Scientist: The target is a cyclic nucleotide-binding domain-containing protein from Acetobacter malorum.

Target sequence: MFSALRLFDGVSKREKRVLLSSVKKTMFAPGVILFKKNDKPKNLWIVFDGIIHLRSPHPEKKENITVMSMITGDFLLPAAVVTRQPYLLEAYCASAATMLQIDANIIDVLCSLHSSFAAEAQ

Starting nanobody, numbered sequentially: QVQLVESGGGLVQAGGSLRLSCAASGSTFRMDIAGWYRQAPGKQRDFLAVIDTDDDTDYADSVKGRFTISRDNAKNTAYLQMNSLKVEDTAVYYCAAISFSPRFSYYWGQGTQVTVSS

Structure prediction before any mutation:
Amino acid sequence: MFSALRLFDGVSKREKRVLLSSVKKTMFAPGVILFKKNDKPKNLWIVFDGIIHLRSPHPEKKENITVMSMITGDFLLPAAVVTRQPYLLEAYCASAATMLQIDANIIDVLCSLHSSFAAEAQ
Amino acid sequence: QVQLVESGGGLVQAGGSLRLSCAASGSTFRMDIAGWYRQAPGKQRDFLAVIDTDDDTDYADSVKGRFTISRDNAKNTAYLQMNSLKVEDTAVYYCAAISFSPRFSYYWGQGTQVTVSS
Repeated sequence: MFSALRLFDGVSKREKRVLLSSVKKTMFAPGVILFKKNDKPKNLWIVFDGIIHLRSPHPEKKENITVMSMITGDFLLPAAVVTRQPYLLEAYCASAATMLQIDANIIDVLCSLHSSFAAEAQ
Repeated sequence: QVQLVESGGGLVQAGGSLRLSCAASGSTFRMDIAGWYRQAPGKQRDFLAVIDTDDDTDYADSVKGRFTISRDNAKNTAYLQMNSLKVEDTAVYYCAAISFSPRFSYYWGQGTQVTVSS
């Protein structure tokens, strides 16, 4: 059972100040691609409002296969962010969406300092 | 829908005091990290104070000793007590909060004007 509370447990008060100052809130139109398959993660994305589809292109049809639908509170492929591995799926705005984003470099700092944070993200 | 609402701003003479409140609507939203910021015209938004669930606090050097952040979990409210106010404290004051449970969430308030006159 993973939760944001367990993910950020043990973060110092200085790191909590940095986290509070670093979250950005951005609105996107329907149809926007937040990241593509094989992109290197630049942000940790969290759904604030709206619907995001994690999807893979169909190799022969002119359509995409939706693997997961993500809603308010969901993290978009957080393991890829923590490990700095390429995304295995693209993120598509199935509706108008409001997203929270945290620079992946800030997540790197948190993971290098707290082994429990890295384990929870995987 | 959770909303942060600041109150307690207004006009005050230099040397005076104000207490700002930041109330969170929504019974499921808890302020795991709460903070206060301000923005004067033409300037960047400045950090003032932060408090966590253990009541550990941190302050910007410019307000240490004059401002005190606190919280009331029963009312789901954060406060900023501002003493010994100066004209340079004139700004729009904003609260912000993170909740980690049940889901990660993040909100800013609309701001409240504080005006300190000489």

Colleague: All structures and binding effects here come from computation rather than measurement.

Scientist: What do F100Y and Y106L, both in the binder's CDR3, do in the first round?

Colleague: The predicted effect is strongly negative. F100 originally rests against target A4, L5, F8 and L19, and Y106 against target V23 and L100. The variant cannot be placed reliably. Burying a hydroxyl among nonpolar residues may be costly, though the leucine could also be responsible. The starting design remains our reference, the best so far.

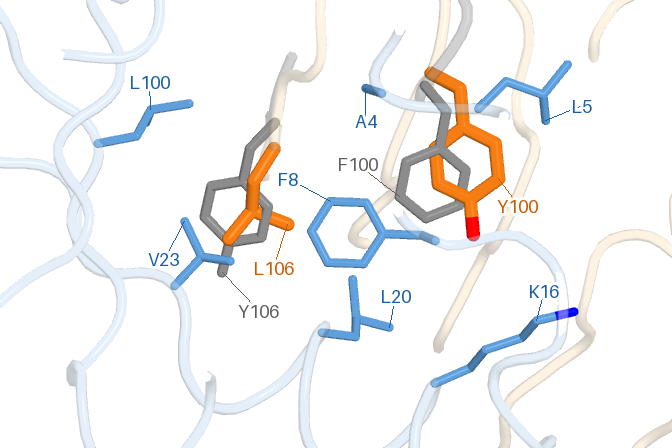
F100Y and Y106L overlaid on the earlier pose near target F8, V23 and L100, with old side chains gray, new ones orange and target residues blue. Throughout, dashed lines are the polar contacts of just the one model drawn; only those that persist from model to model count as bonds in the text.

Scientist: What about I33R in CDR1 with D56Q in CDR2?

Colleague: That pair is computed to be highly unfavorable. I33 lies against target K16 and L20, while D56 only grazes target K13. No dependable pose emerges, but adding a positive charge and removing a negative one beside these lysines plausibly causes repulsion.

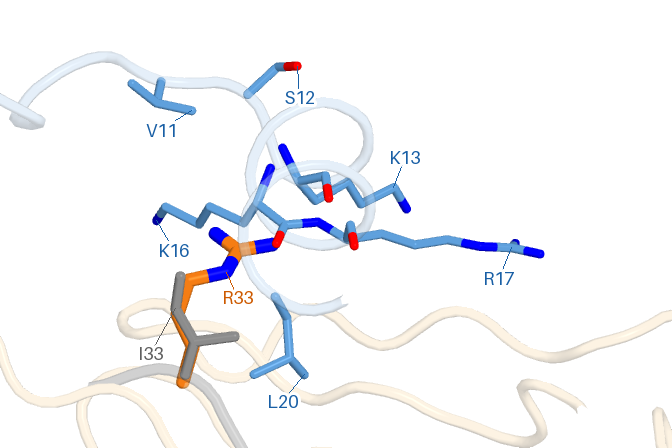
I33R superimposed on the earlier pose, near target K13, K16, R17 and L20.

Scientist: And I98W alone, in CDR3?

Colleague: It is computed to be unfavorable. Isoleucine fits against target L19 and L20, whereas the tryptophan variant's placement is uncertain. Both side chains are hydrophobic, so the indole's size or shape is the likelier problem.

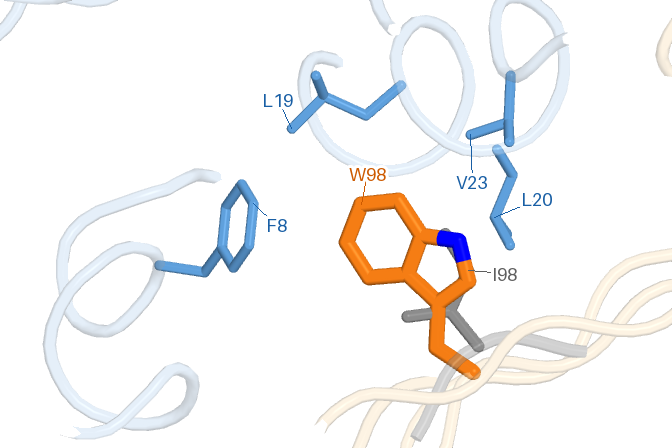
I98W with target F8, L19, L20 and V23.

Scientist: How does Y106N fare?

Colleague: The predicted effect is positive, and this becomes the reference. Asparagine keeps the contacts with target V23 and L100 and adds a backbone hydrogen bond to target K25. Elsewhere, binder A96 gains contact with target L20, while binder R103 loses its hydrogen bond to the backbone of target T72. Replacing tyrosine may let the loop settle into a better backbone position.

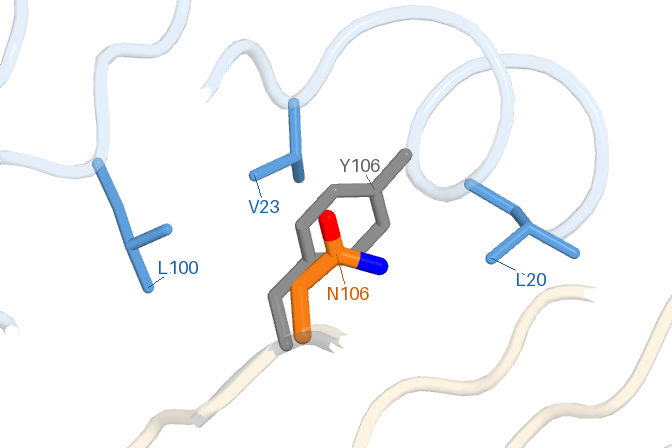
Y106N beside target L20, V23 and L100.

Scientist: What follows from T57A in CDR2, with A97M and F104H in CDR3?

Colleague: Together they are computed to be very unfavorable. T57 and A97 only brush the target, but F104 sits among target A4, F8, V23, I46, F75, L100 and I102. A polar histidine probably suits that hydrophobic pocket poorly, although three substitutions and no trustworthy pose leave the cause open.

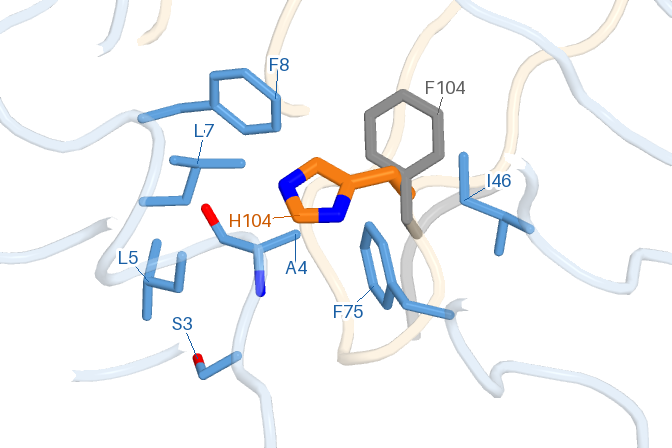
F104H laid over the earlier pose, among target A4, F8, I46 and F75.

Scientist: What does F104W do by itself?

Colleague: Its predicted effect is strongly negative. Phenylalanine's well-defined seat gives way to an unresolved binding mode. Tryptophan is also aromatic, so the pocket seems to select for the particular size and nonpolar character of a phenyl ring.

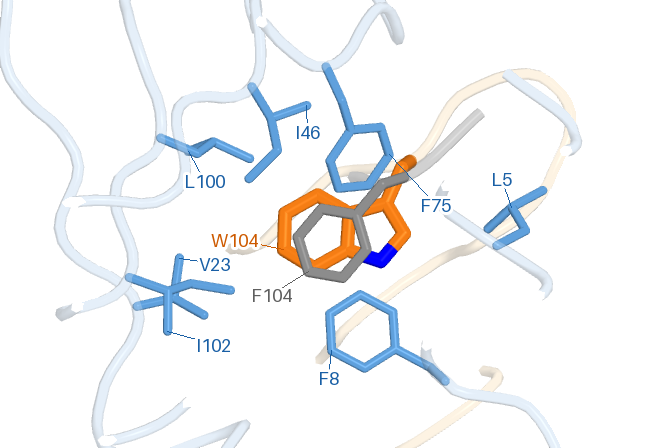
F104W with target F8, V23, I46, F75 and L100.

Scientist: Suppose the binder takes D52G and D58I in CDR2, plus R103Q in CDR3?

Colleague: The set is computed to be markedly unfavorable. In the reference, D52 forms a salt bridge with target K16, D58 forms one with target R17, and R103 leans on target T72 and G73. The variant has no reliable placement. Removing both acidic partners of that basic helix is a reasonable explanation, but R103Q may contribute.

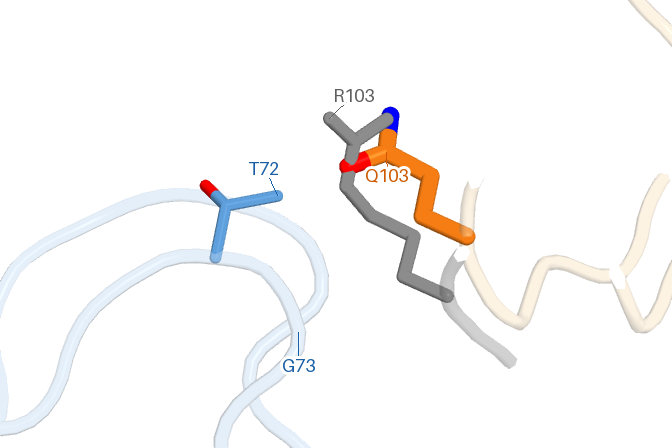
R103Q overlaid on the earlier pose beside target T72 and G73.

Scientist: How about D58Y with the CDR3 substitutions I98M and S105D?

Colleague: The predicted effect is large and negative. Tyrosine cannot keep the salt bridge to target R17, methionine replaces a branched side chain against target L19 and L20, and aspartate puts a charge where serine skims target L100. Any of these could hurt, and the new contacts are too uncertain to tell.

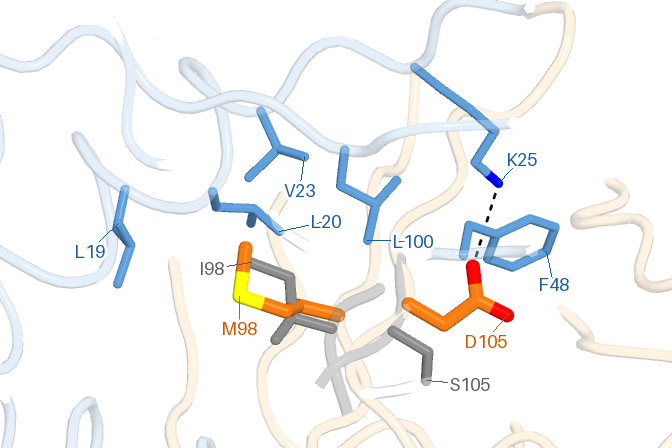
I98M and S105D near target L19, L20, F48 and L100.

Scientist: What happens in the round with D52S, F100Q and S105R?

Colleague: It is computed to be highly unfavorable, with no convincing pose. Serine gives up the charge that pairs with target K16, and glutamine brings a polar amide to the patch around target L5, F8 and L19. Arginine adds bulk and charge near target L100. Their individual costs cannot be separated.

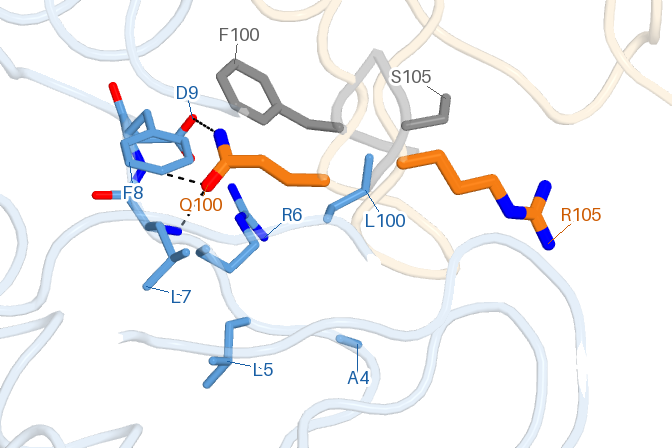
F100Q and S105R with target A4, L5, F8 and L100.

Scientist: And I33L and A34V in CDR1, together with R103Y?

Colleague: These are computed to be favorable, and all three enter the reference. L33 keeps contact with target K16 but loses target L20, as does binder A96. V34, like the alanine before it, only grazes that leucine. Y103 rests on target T72 and G73 as arginine did, so this contact needs no positive charge. The contacts do not explain the gain.

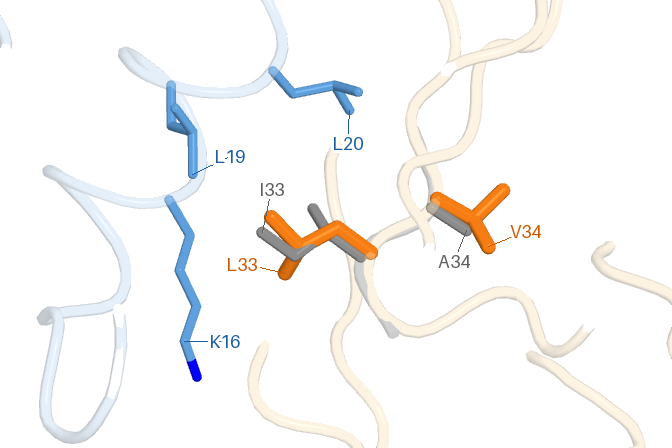
I33L and A34V near target K16, L19 and L20.

Scientist: From there, what do L33G, D58Q and F100V do?

Colleague: Their predicted effect is strongly negative, and the complex is poorly defined. Glycine removes the side chain touching target K16, glutamine neutralizes the partner of target R17, and valine probably cannot reach across target A4, L5, F8 and L19 as phenylalanine does. Several parts of the interface may suffer at once.

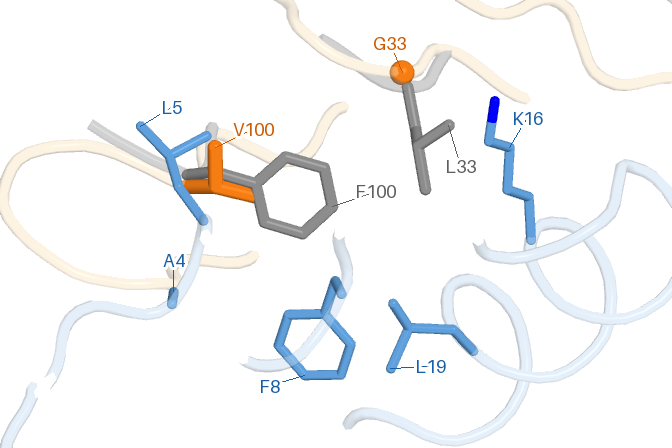
F100V and L33G superimposed on the earlier pose, with target L5, F8, K16 and L19.

Scientist: What about Y59F in CDR2, with A96P and S105Y in CDR3?

Colleague: That combination is computed to be very unfavorable. Where contact was marginal, P96 now presses on target L20 and Y105 on target F48 and T72, while F59 loses tyrosine's faint touch on target R17. Binder L33 and V50 also gain contact with target L20, but V50 leaves target R17. The binder's framework Y37 trades its hydrogen bonds to target S21 for one to the backbone of target R17. This rearrangement may cost more than the added packing returns.

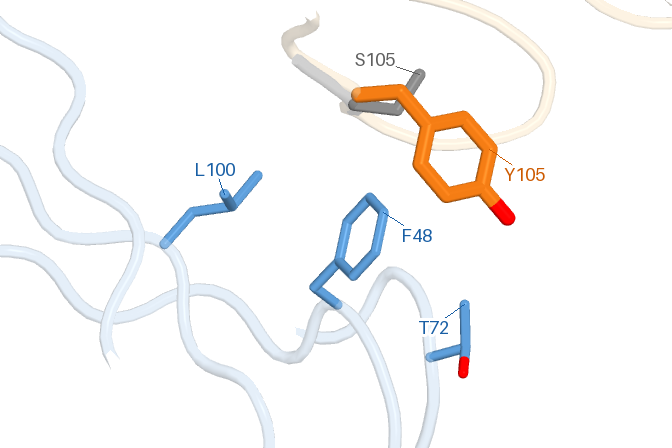
S105Y beside target F48, T72 and L100.

Scientist: How does the single substitution L33Q compare?

Colleague: The predicted effect is sharply negative. Leucine lies along target K16, whereas the glutamine variant finds no dependable position. A lysine offers a hydrocarbon stem as well as a charged tip, and binder position 33 seems to need a nonpolar side chain to cover that stem.

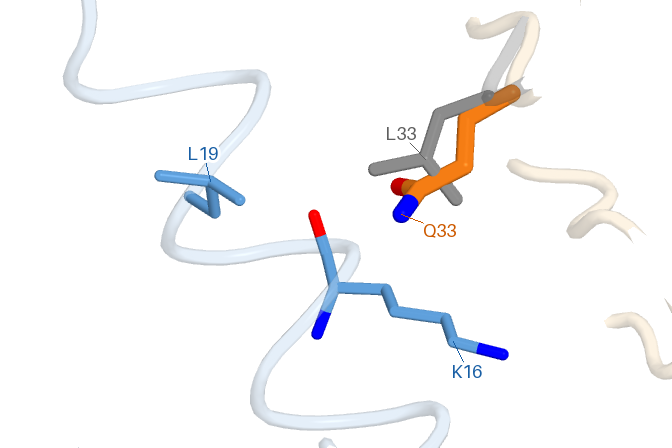
L33Q laid over the earlier pose near target K16 and L19.

Scientist: What comes of D54N in CDR2 with N106F?

Colleague: The pair is computed to be favorable and is carried forward. Position 54 has no stable target contact before or after. F106 retains target V23 and L100 and the backbone hydrogen bond to target K25, and it also reaches target L20, which binder L33 now touches again. Broader hydrophobic coverage is a plausible reason, although D54N is not tested separately.

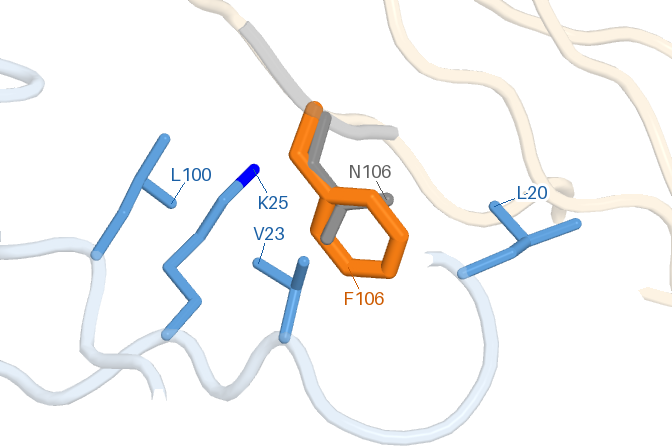
N106F with target L20, V23, K25 and L100.

Scientist: And F100W with Y107E, both in CDR3?

Colleague: The predicted effect is about neutral, so the reference stays. W100 keeps phenylalanine's contacts with target L5, F8 and L19. E107 exchanges packing against target F48 for a salt bridge to target K25. Meanwhile, binder Y37 loses contact with target L20, binder F104 loses target V23, and binder F106 loses its backbone hydrogen bond. Gains and losses may cancel, but tryptophan appears to fit at 100 in this pairing.

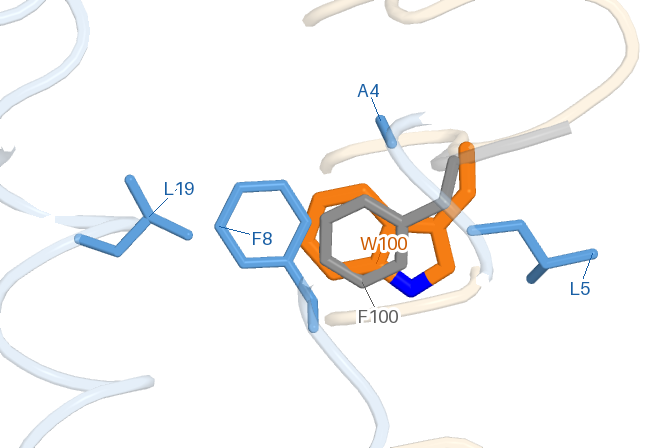
F100W against target A4, L5, F8 and L19.

Scientist: What do F100N, Y103W and Y107P do together?

Colleague: They are computed to be strongly unfavorable, leaving no credible pose. Asparagine removes the ring against target L5, F8 and L19, and tryptophan adds bulk by target T72 and G73. Proline replaces the ring on target F48 and constrains the backbone. Lost packing and a distorted loop are both possible causes.

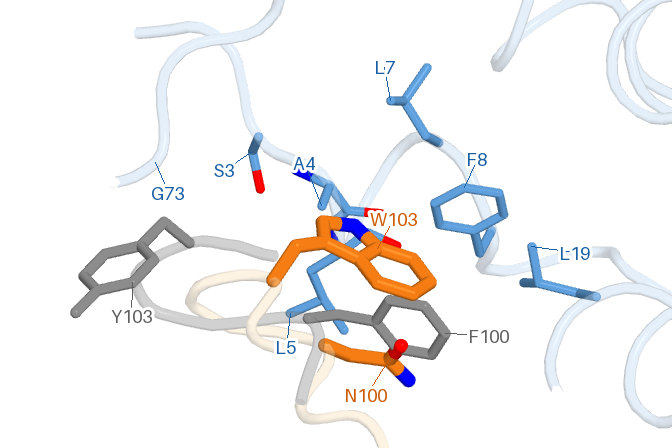
Y103W and F100N overlaid on the earlier pose, near target L5, F8, L19 and G73.

Scientist: Which design is best overall?

Colleague: The one carrying I33L, A34V, D54N, R103Y and Y106F relative to the start. It is computed to be far more favorable than the starting nanobody, with a confidently predicted interface.

Its sequence is: QVQLVESGGGLVQAGGSLRLSCAASGSTFRMDLVGWYRQAPGKQRDFLAVIDTNDDTDYADSVKGRFTISRDNAKNTAYLQMNSLKVEDTAVYYCAAISFSPYFSFYWGQGTQVTVSS

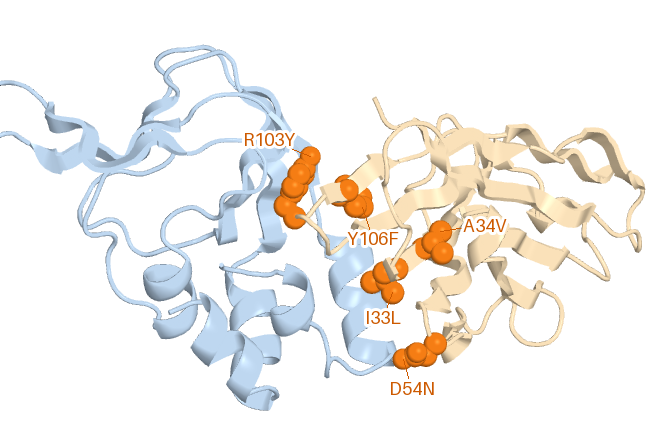
The final complex, with the target pale blue, the binder pale orange and side chains that differ from the start as orange spheres.

Scientist: So what does this target want from a binder?

Colleague: The predictions favor a hydrophobic, closely fitted CDR3. They prefer phenylalanine at 104 for the pocket around target F8, I46 and F75, isoleucine at 98 against target L19 and L20, and phenylalanine, or perhaps tryptophan, at 100. At 106, the favored variants combine packing with a backbone hydrogen bond to target K25, and phenylalanine covers the most ground. Binder Y103 lies over target T72 and G73, and binder Y107 over target F48.

Along the target's basic helix, the predictions favor leucine or isoleucine at binder position 33, aspartates at 52 and 58 facing target K16 and R17, and framework Y37 hydrogen bonded to target S21. They argue against tryptophan at 98 or 104 and against a polar residue at 33. Removing those aspartates or making position 100 small or polar also looks risky, although that evidence comes only from combined substitutions.